Q: A lone arginine sits among the many nonpolar side chains of this site in liver fatty acid-binding protein. What does such a site want from a nanobody?

Target: MNFSGKYQLQSQENFEPFMKAVGVPEDFIQKGKDLKGTTEIVQNGKHFKITVSSGTKVTKNEFTLGQECEIETMSGEKVKAVIDMEGNNKLVTTLKNIKSVTEISGDTLTNTMTLGDIVFKRISKRI

Starting nanobody: QWQLVESGGGLVQAGGSLRLSCTASGFTLSRFTSAWYRQTAGNEREWVAFINDDGDTRYAKSVKGRFTISRDNAKNTVYLQMNSLKPEDTAVYYCATSFYYDILDEDLEYWGQGTPVTVSS

Co-folded model of the target and the binder:
Amino acid sequence: MNFSGKYQLQSQENFEPFMKAVGVPEDFIQKGKDLKGTTEIVQNGKHFKITVSSGTKVTKNEFTLGQECEIETMSGEKVKAVIDMEGNNKLVTTLKNIKSVTEISGDTLTNTMTLGDIVFKRISKRI
Amino acid sequence: QWQLVESGGGLVQAGGSLRLSCTASGFTLSRFTSAWYRQTAGNEREWVAFINDDGDTRYAKSVKGRFTISRDNAKNTVYLQMNSLKPEDTAVYYCATSFYYDILDEDLEYWGQGTPVTVSS
């Protein structure tokens, strides 16, 4: 299964409860509901390049499955992570105690993030 | 009410020092990454430094060794100590707080209103 493509968010489930549980201020939560950014994935074997675009901000990261990497956020923070693949179509990692599972099925990219009892889901389509 | 309020800007001679403050109300600053940015007229905001929830810090190459970011959790305040100031440091300085949760998504960011700093030669 190949994750390569450019994706645009179609729907979200539990965004607001998830962000409230983290302690995100209401102004951040309301801004997040209106995000129009895009995400581009380029996969070559076990190597991934991720480009997240929002307005004029662009964040580029790359990683190799199973190898510790340093992910740069839009704020300039660097976060250590290991991203693994389960089966042929799921990327799995934990970032800042949030478990993330990203599944590709056809043109649909589903990202499920779990913190405690709250499951936040993002559904995106290849454009 | 949610606010980030910068203060401490002003006019200073080259070689001088200023300390900028960014105080949050309505949320706990230390749960998030805080950063300072600066902007000159007609340009994009330039990242200057961050301090994350673990207390780790990083600096832009142009300010490393001269600027220090720190946080006082009891005062819910992040500081930028600016030493050995140069005319090139003249800008409006902005405090921002961000939350990163996923590699496939943009950060959530909240910005202060800015505090102007002028460094005269």
């Amino acid at each position: 299964m190949n994750f390569s493509g450019k994706y645009q968010l179609q729907s979200q489930e539990n965004f607001e409860p998830f962000m409230k549980a983290v302690g995100v201020p209401e102004d951040f939560i309301q801004k997040g509901k209106d995000l129009k950014g895009t995400t581009e994935i380029v996969q070559n074997g076990k190597h991934f390049k991720i480009t997240v675009s929002s307005g004029t901000k662009v964040t580029k990261n790359e990683f190799t499955l199973g190898q510790e990497c340093e992910i740069e956020t839009m704020s300039g923070e660097k976060v250590k992570a290991v991203i693994d693949m389960e089966g042929n179509n799921k990327l799995v990692t934990t970032l800042k105690n949030i478990k993330s599972v990203t599944e590709i099925s056809g043109d649909t990219l589903t990202n499920t993030m779990t913190l405690g009892d709250i499951v936040f889901k993002r559904i995106s389509k290849r454009i | 009410q949610w606010q980030l309020v910068e203060s401490g800007g002003g006019l200073v001679q080259a070689g001088g020092s200023l300390r900028l403050s960014c105080t949050a109300s309505g949320f706990t600053l230390s749960r998030f990454t805080s950063a300072w940015y600066r902007q000159t007229a007609g340009n994009e905001r330039e990242w200057v430094a961050f301090i994350n929830d673990d207390g780790d810090t990083r600096y832009a190459k142009s300010v490393k060794g001269r600027f220090t970011i720190s946080r006082d959790n009891a005062k819910n305040t992040v500081y930028l100590q600016m030493n050995s100031l140069k005319p090139e440091d003249t800008a409006v300085y902005y405090c921002a707080t961000s939350f990163y949760y996923d590699i496939l998504d943009e950060d959530l960011e909240y910005w202060g209103q800015g505090t102007p700093v002028t460094v005269s030669s």

A: All structures here are computed, and outcomes reflect a model's scoring of the interface rather than measurements. Numbering runs sequentially along each chain, not by an antibody scheme, and every substitution is in the binder.

Q: In CDR3, Y100 rests against target T73 and L95. What does Y to F at position 100 do?

A: It comes out ahead in the prediction and becomes the working design. F100 also reaches target I71 and V79, so this largely nonpolar patch probably prefers a ring without a hydroxyl.

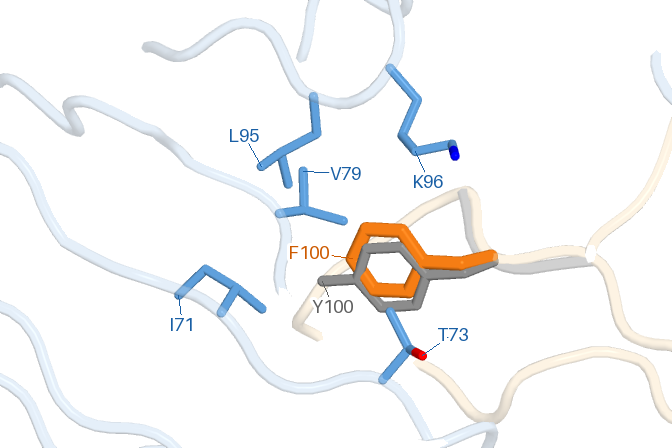
Y to F at position 100, with the old side chain gray, the new one orange and target I71, T73, V79 and L95 blue. The close-ups each come from a single predicted structure, whose polar contacts are dashed; the description keeps to bonds found in a majority of the models.

Q: R58 hydrogen-bonds to the target backbone at G76, and D107 does so at M74. What about R to K at position 58 with D to L at 107?

A: The pair is computed to be unfavorable and is dropped. Both bonds disappear, a plausible cause, and L107 only grazes target V24 and K57.

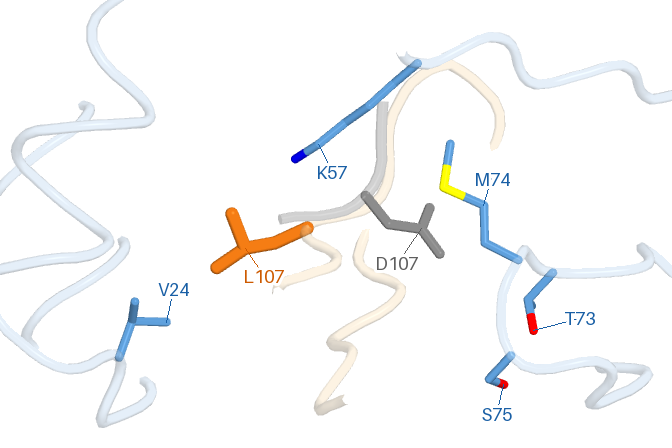
D to L at position 107, with target V24, K57 and M74.

Q: F50 in CDR2 lies against target G76 and E77, while S98 brushes target S75. How do F to Y at position 50 and S to H at 98 fare?

A: This variant is superior by the score, and both carry forward. Y50 adds a hydrogen bond to the backbone of target K78, and H98 settles against S75; either could help.

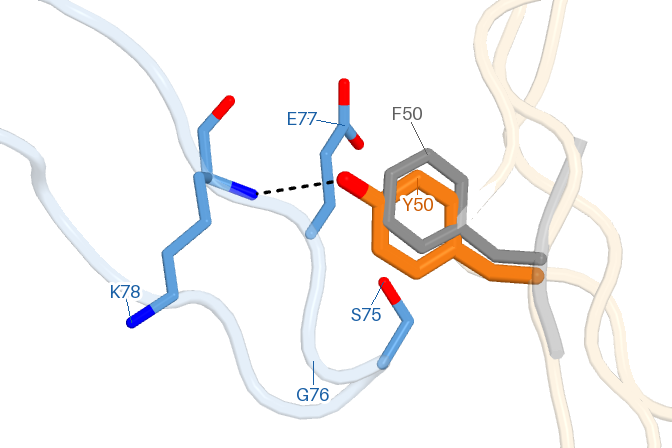
F to Y at position 50, with target G76, E77 and K78.

Q: Given those tyrosine contacts, what follows from Y to K at position 50?

A: It falls far behind in the prediction, so tyrosine stays. Lysine still meets target G76 and E77, but the K78 bond goes, as do hydrogen bonds from binder W47, N52 and D102. The ring may brace the surrounding interface.

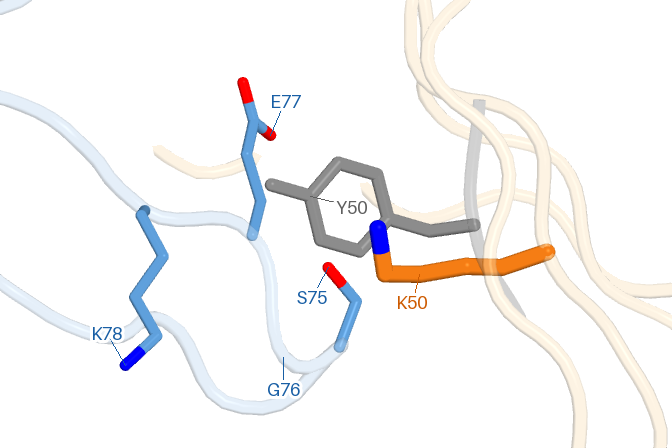
Y to K at position 50, beside target S75 through K78.

Q: T33 hydrogen-bonds to target E77, Y50 to K78, and E106 to S54. What of T to V at position 33, Y to F at 50 and E to D at 106?

A: The set is inferior by the score and is discarded. Positions 33 and 50 lose their bonds, while the shorter D106 keeps its bond but packs less. No single loss can be blamed.

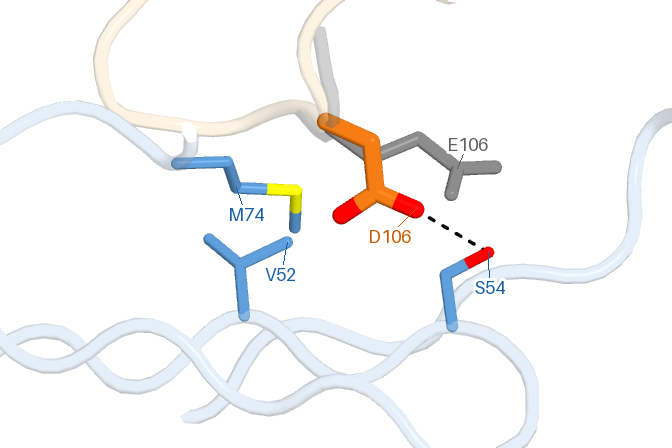
E to D at position 106, with target S54 and M74.

Q: D102 contacts target S100 and M113, D105 forms a salt bridge with target R122, and Y110 touches target F28. How about D to S at position 102, D to T at 105 and Y to F at 110?

A: Together they are predicted to stabilize the complex and enter the working design. S102 hydrogen-bonds to target N111 and T105 to R122, while F110 adds target V24 and P25. Burying less charge may outweigh the lost salt bridge, though the effects aren't separated.

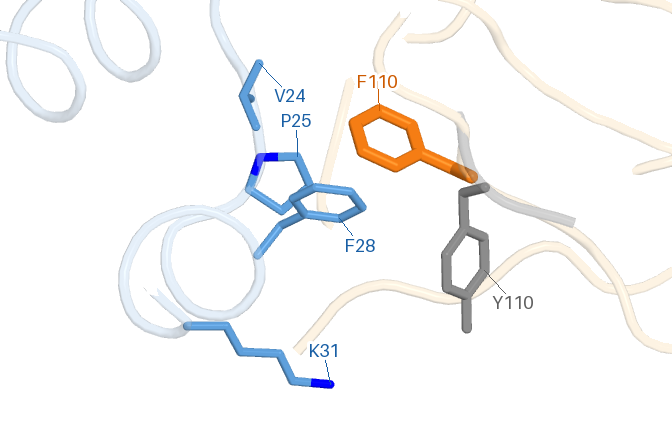
Y to F at position 110, with target V24, P25 and F28.

Q: R58 now skims target G76 and K78, F100 occupies its nonpolar patch, and T105 bonds to target R122. What about R to K at position 58, F to Y at 100 and T to R at 105?

A: They are computed to be strongly unfavorable, and none is kept. K58 has no stable contact, Y100 loses target V79, and R105 puts positive charge beside R122, suggesting repulsion.

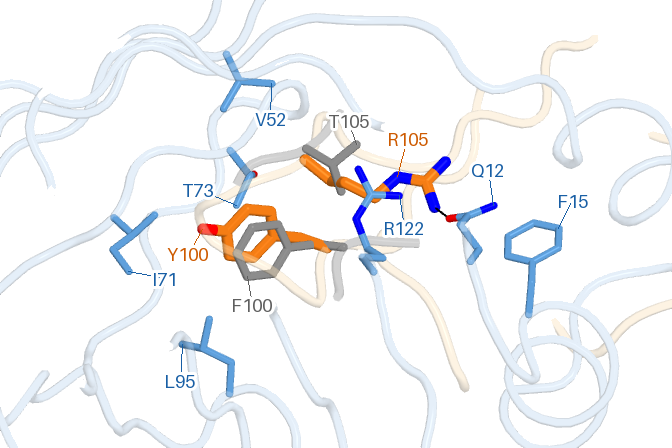
F to Y at position 100 and T to R at 105, with target I71, L95 and R122.

Q: I103 nestles against target I50 and I71. Does I to L at position 103 matter?

A: The prediction is essentially level, and isoleucine stays. Leucine trades target I50 for I83 and L95, apparently an even hydrophobic exchange.

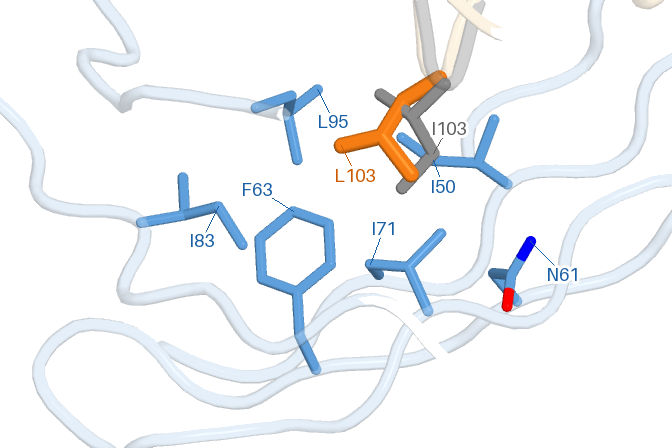
I to L at position 103, among target I50, I71, I83 and L95.

Q: Y50 spans target G76 through K78, T105 meets R122, and F110 covers V24, P25 and F28. What happens with Y to K at position 50, T to W at 105 and F to I at 110?

A: The variant is far inferior by the score and is set aside. K50 hardly reaches target E77, W105 finds no steady partner, and I110 loses target V24. Lysine's earlier result suggests it contributes.

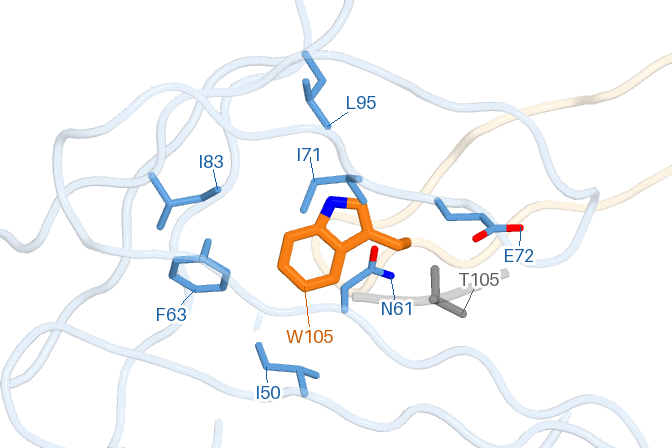
T to W at position 105, with the old binder laid onto the new pose and target I50, F63 and I71 shown.

Q: With I103 against target I50 and I71, and T105 bonded to R122, what about I to V at position 103 and T to P at 105?

A: They are predicted to destabilize the complex greatly and are not retained. No reliable pose emerges, so contacts cannot explain it; proline might distort CDR3.

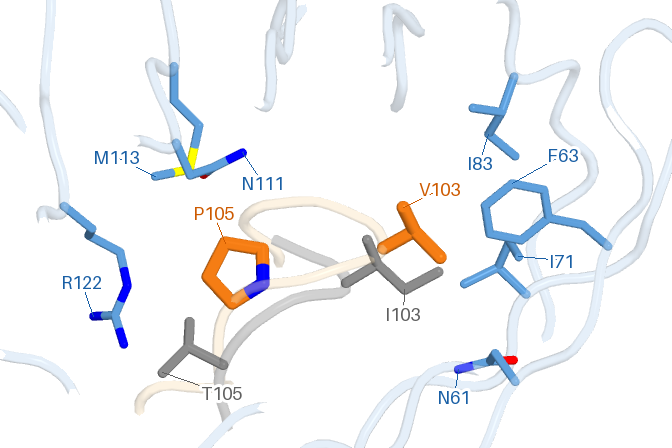
I to V at position 103 and T to P at 105, with target F63, I71 and R122.

Q: F99 leans on target helix residues F18, M19 and V22. And F to W at position 99?

A: Tryptophan comes out behind in the prediction, so phenylalanine remains. W99 keeps those partners and adds target I98, while binder E109 leaves target M74. The contacts offer no clear explanation.

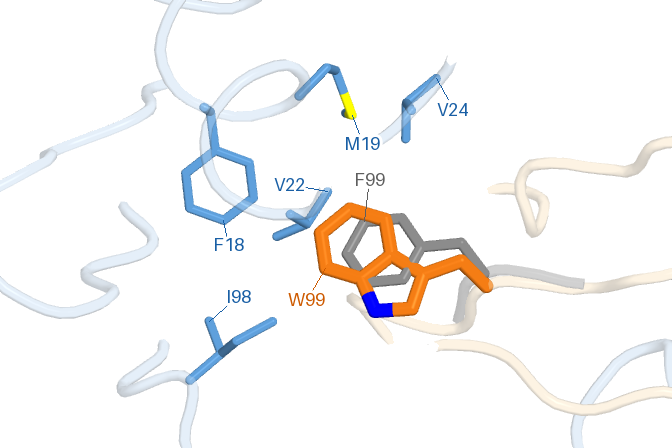
F to W at position 99, with target F18, M19, V22 and I98.

Q: R58 skims the target, whereas E106 touches target L35 and M74 and bonds to S54. What of R to Q at position 58 and E to I at 106?

A: This pair is computed to be highly unfavorable and is dropped. Q58 has no lasting contact, I106 shifts to target V52 and K57 through T59, and T105 loses its R122 bond. Glutamate may help anchor the loop.

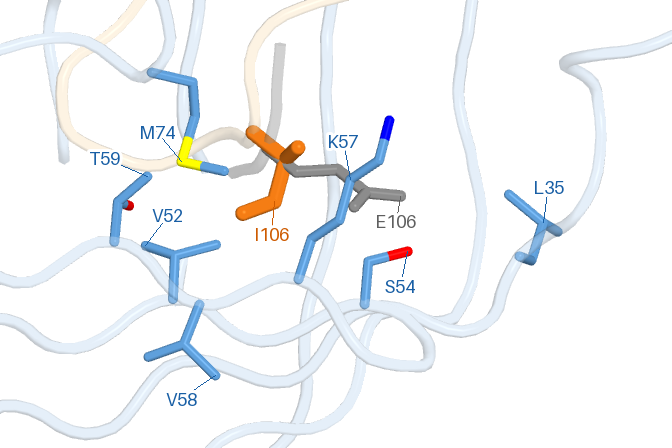
E to I at position 106, with target V52, S54, K57 and M74.

Q: H98 touches target S75, S102 bonds to N111, and I103 meets I50 and I71. How do H to S at position 98, S to G at 102 and I to L at 103 compare?

A: They are inferior by the score, leaving the working design unchanged. L103 adds target F63, but the S75 contact fades and the N111 bond vanishes. Since leucine alone is neutral, the other substitutions are likelier causes.

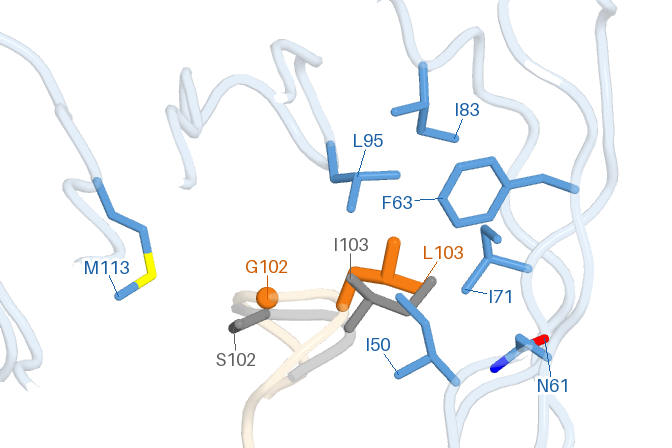
I to L at position 103 and S to G at 102, with target I50, F63, I71 and M113.

Q: T33 bonds to target E77, and F100 touches I71, T73, V79 and L95. What about T to H at position 33 with F to Y at 100?

A: The variant lands behind in the prediction and isn't kept. H33 bonds to target S75 and E77, but Y100 loses I71 and V79, consistent with the earlier preference for phenylalanine.

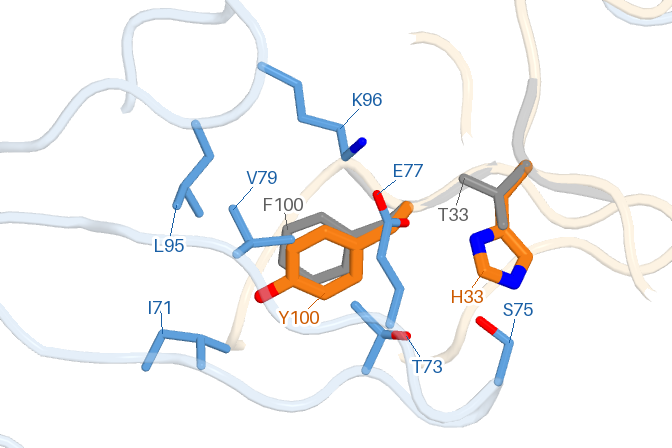
F to Y at position 100 and T to H at 33, with target I71, S75, E77 and V79.

Q: S102 bonds to target N111, while E109 pairs with target K57 and touches M74. And S to P at position 102 with E to R at 109?

A: A large destabilization is predicted, so neither carries forward. The pose is too uncertain to read, though backbone strain and repulsion from K57 are possible.

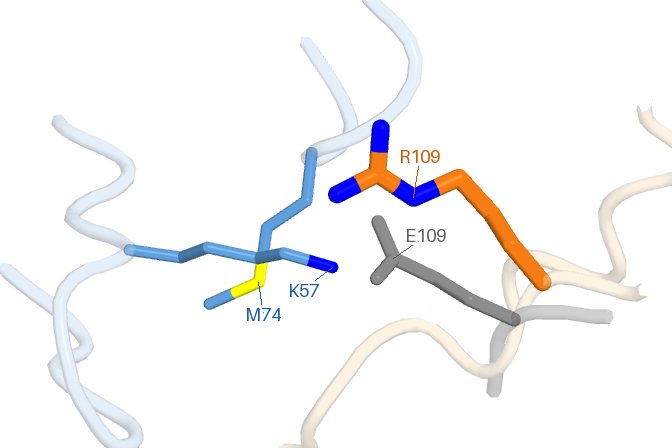
E to R at position 109, with target K57 and M74.

Q: S34 in CDR1 has no steady target contact, and R58 only skims target G76 and K78. What do S to T at position 34 and R to G at 58 do?

A: They are computed to be favorable and join the working design. Neither holds a target contact, but binder R31 and Y37 gain bonds to the target backbone at A21 and M74, while D107 loses its own. The benefit is presumably indirect.

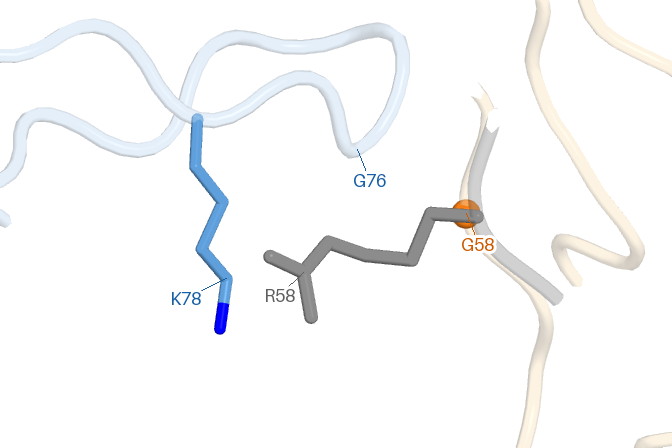
R to G at position 58, with target G76 and K78.

Q: Y50 lies on target G76 and E77, and Y101 on target M19, M113 and F120. What about Y to D at position 50 and Y to L at 101?

A: The pair comes out far behind in the prediction and is discarded. L101 keeps its partners and adds target F18, but D50 scarcely touches the target, perhaps repelled by E77.

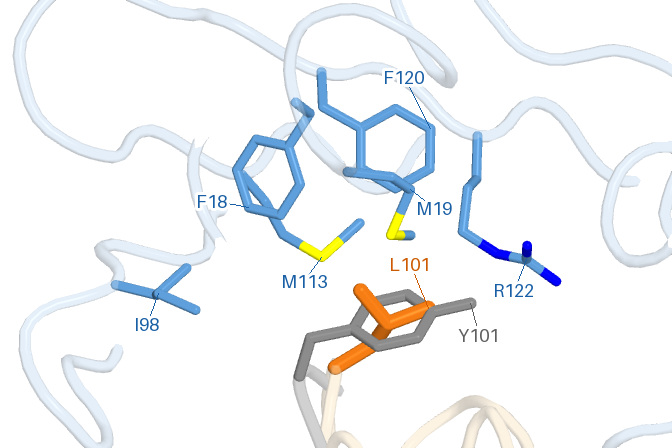
Y to L at position 101, with target F18, M19, M113 and F120.

Q: Which design is best overall?

A: The last working design, which is far superior to the start by the score and has a confidently predicted interface: QWQLVESGGGLVQAGGSLRLSCTASGFTLSRFTTAWYRQTAGNEREWVAYINDDGDTGYAKSVKGRFTISRDNAKNTVYLQMNSLKPEDTAVYYCATHFFYSILTEDLEFWGQGTPVTVSS

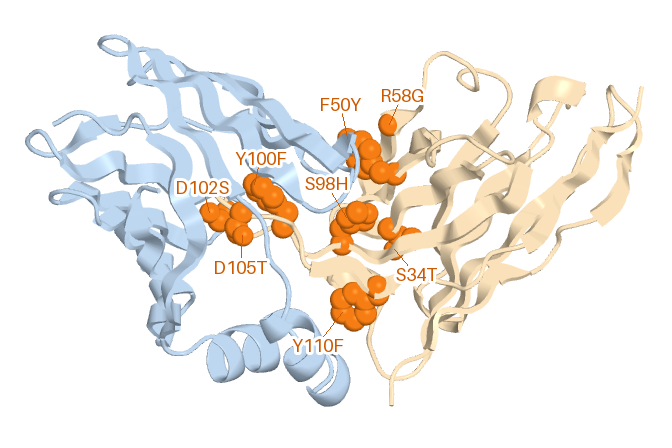
The final complex, with the target pale blue, the binder pale orange and side chains that differ from the start as orange spheres.

Q: So what does this target want?

A: The predictions favor a CDR3 rich in hydrophobic side chains. Binder F99, L108 and F110 cover the target's helical region, F100 meets L95, and Y101, I103 and L104 line its strands, with leucine tolerated at 103. Polar residues sit between them: neutral S102 and T105 bond to target N111 and R122, and E106 to S54. Outside CDR3, the predictions favor an aromatic ring at 50, with T33 and N52 bonding to target E77.

They disfavor lysine at 50, tryptophan at 99 and tyrosine at 100. On evidence from combined substitutions only, they also caution against aspartate at 50, proline at 102 or 105, arginine or tryptophan at 105, nonpolar residues at 106 or 107, and arginine at 109.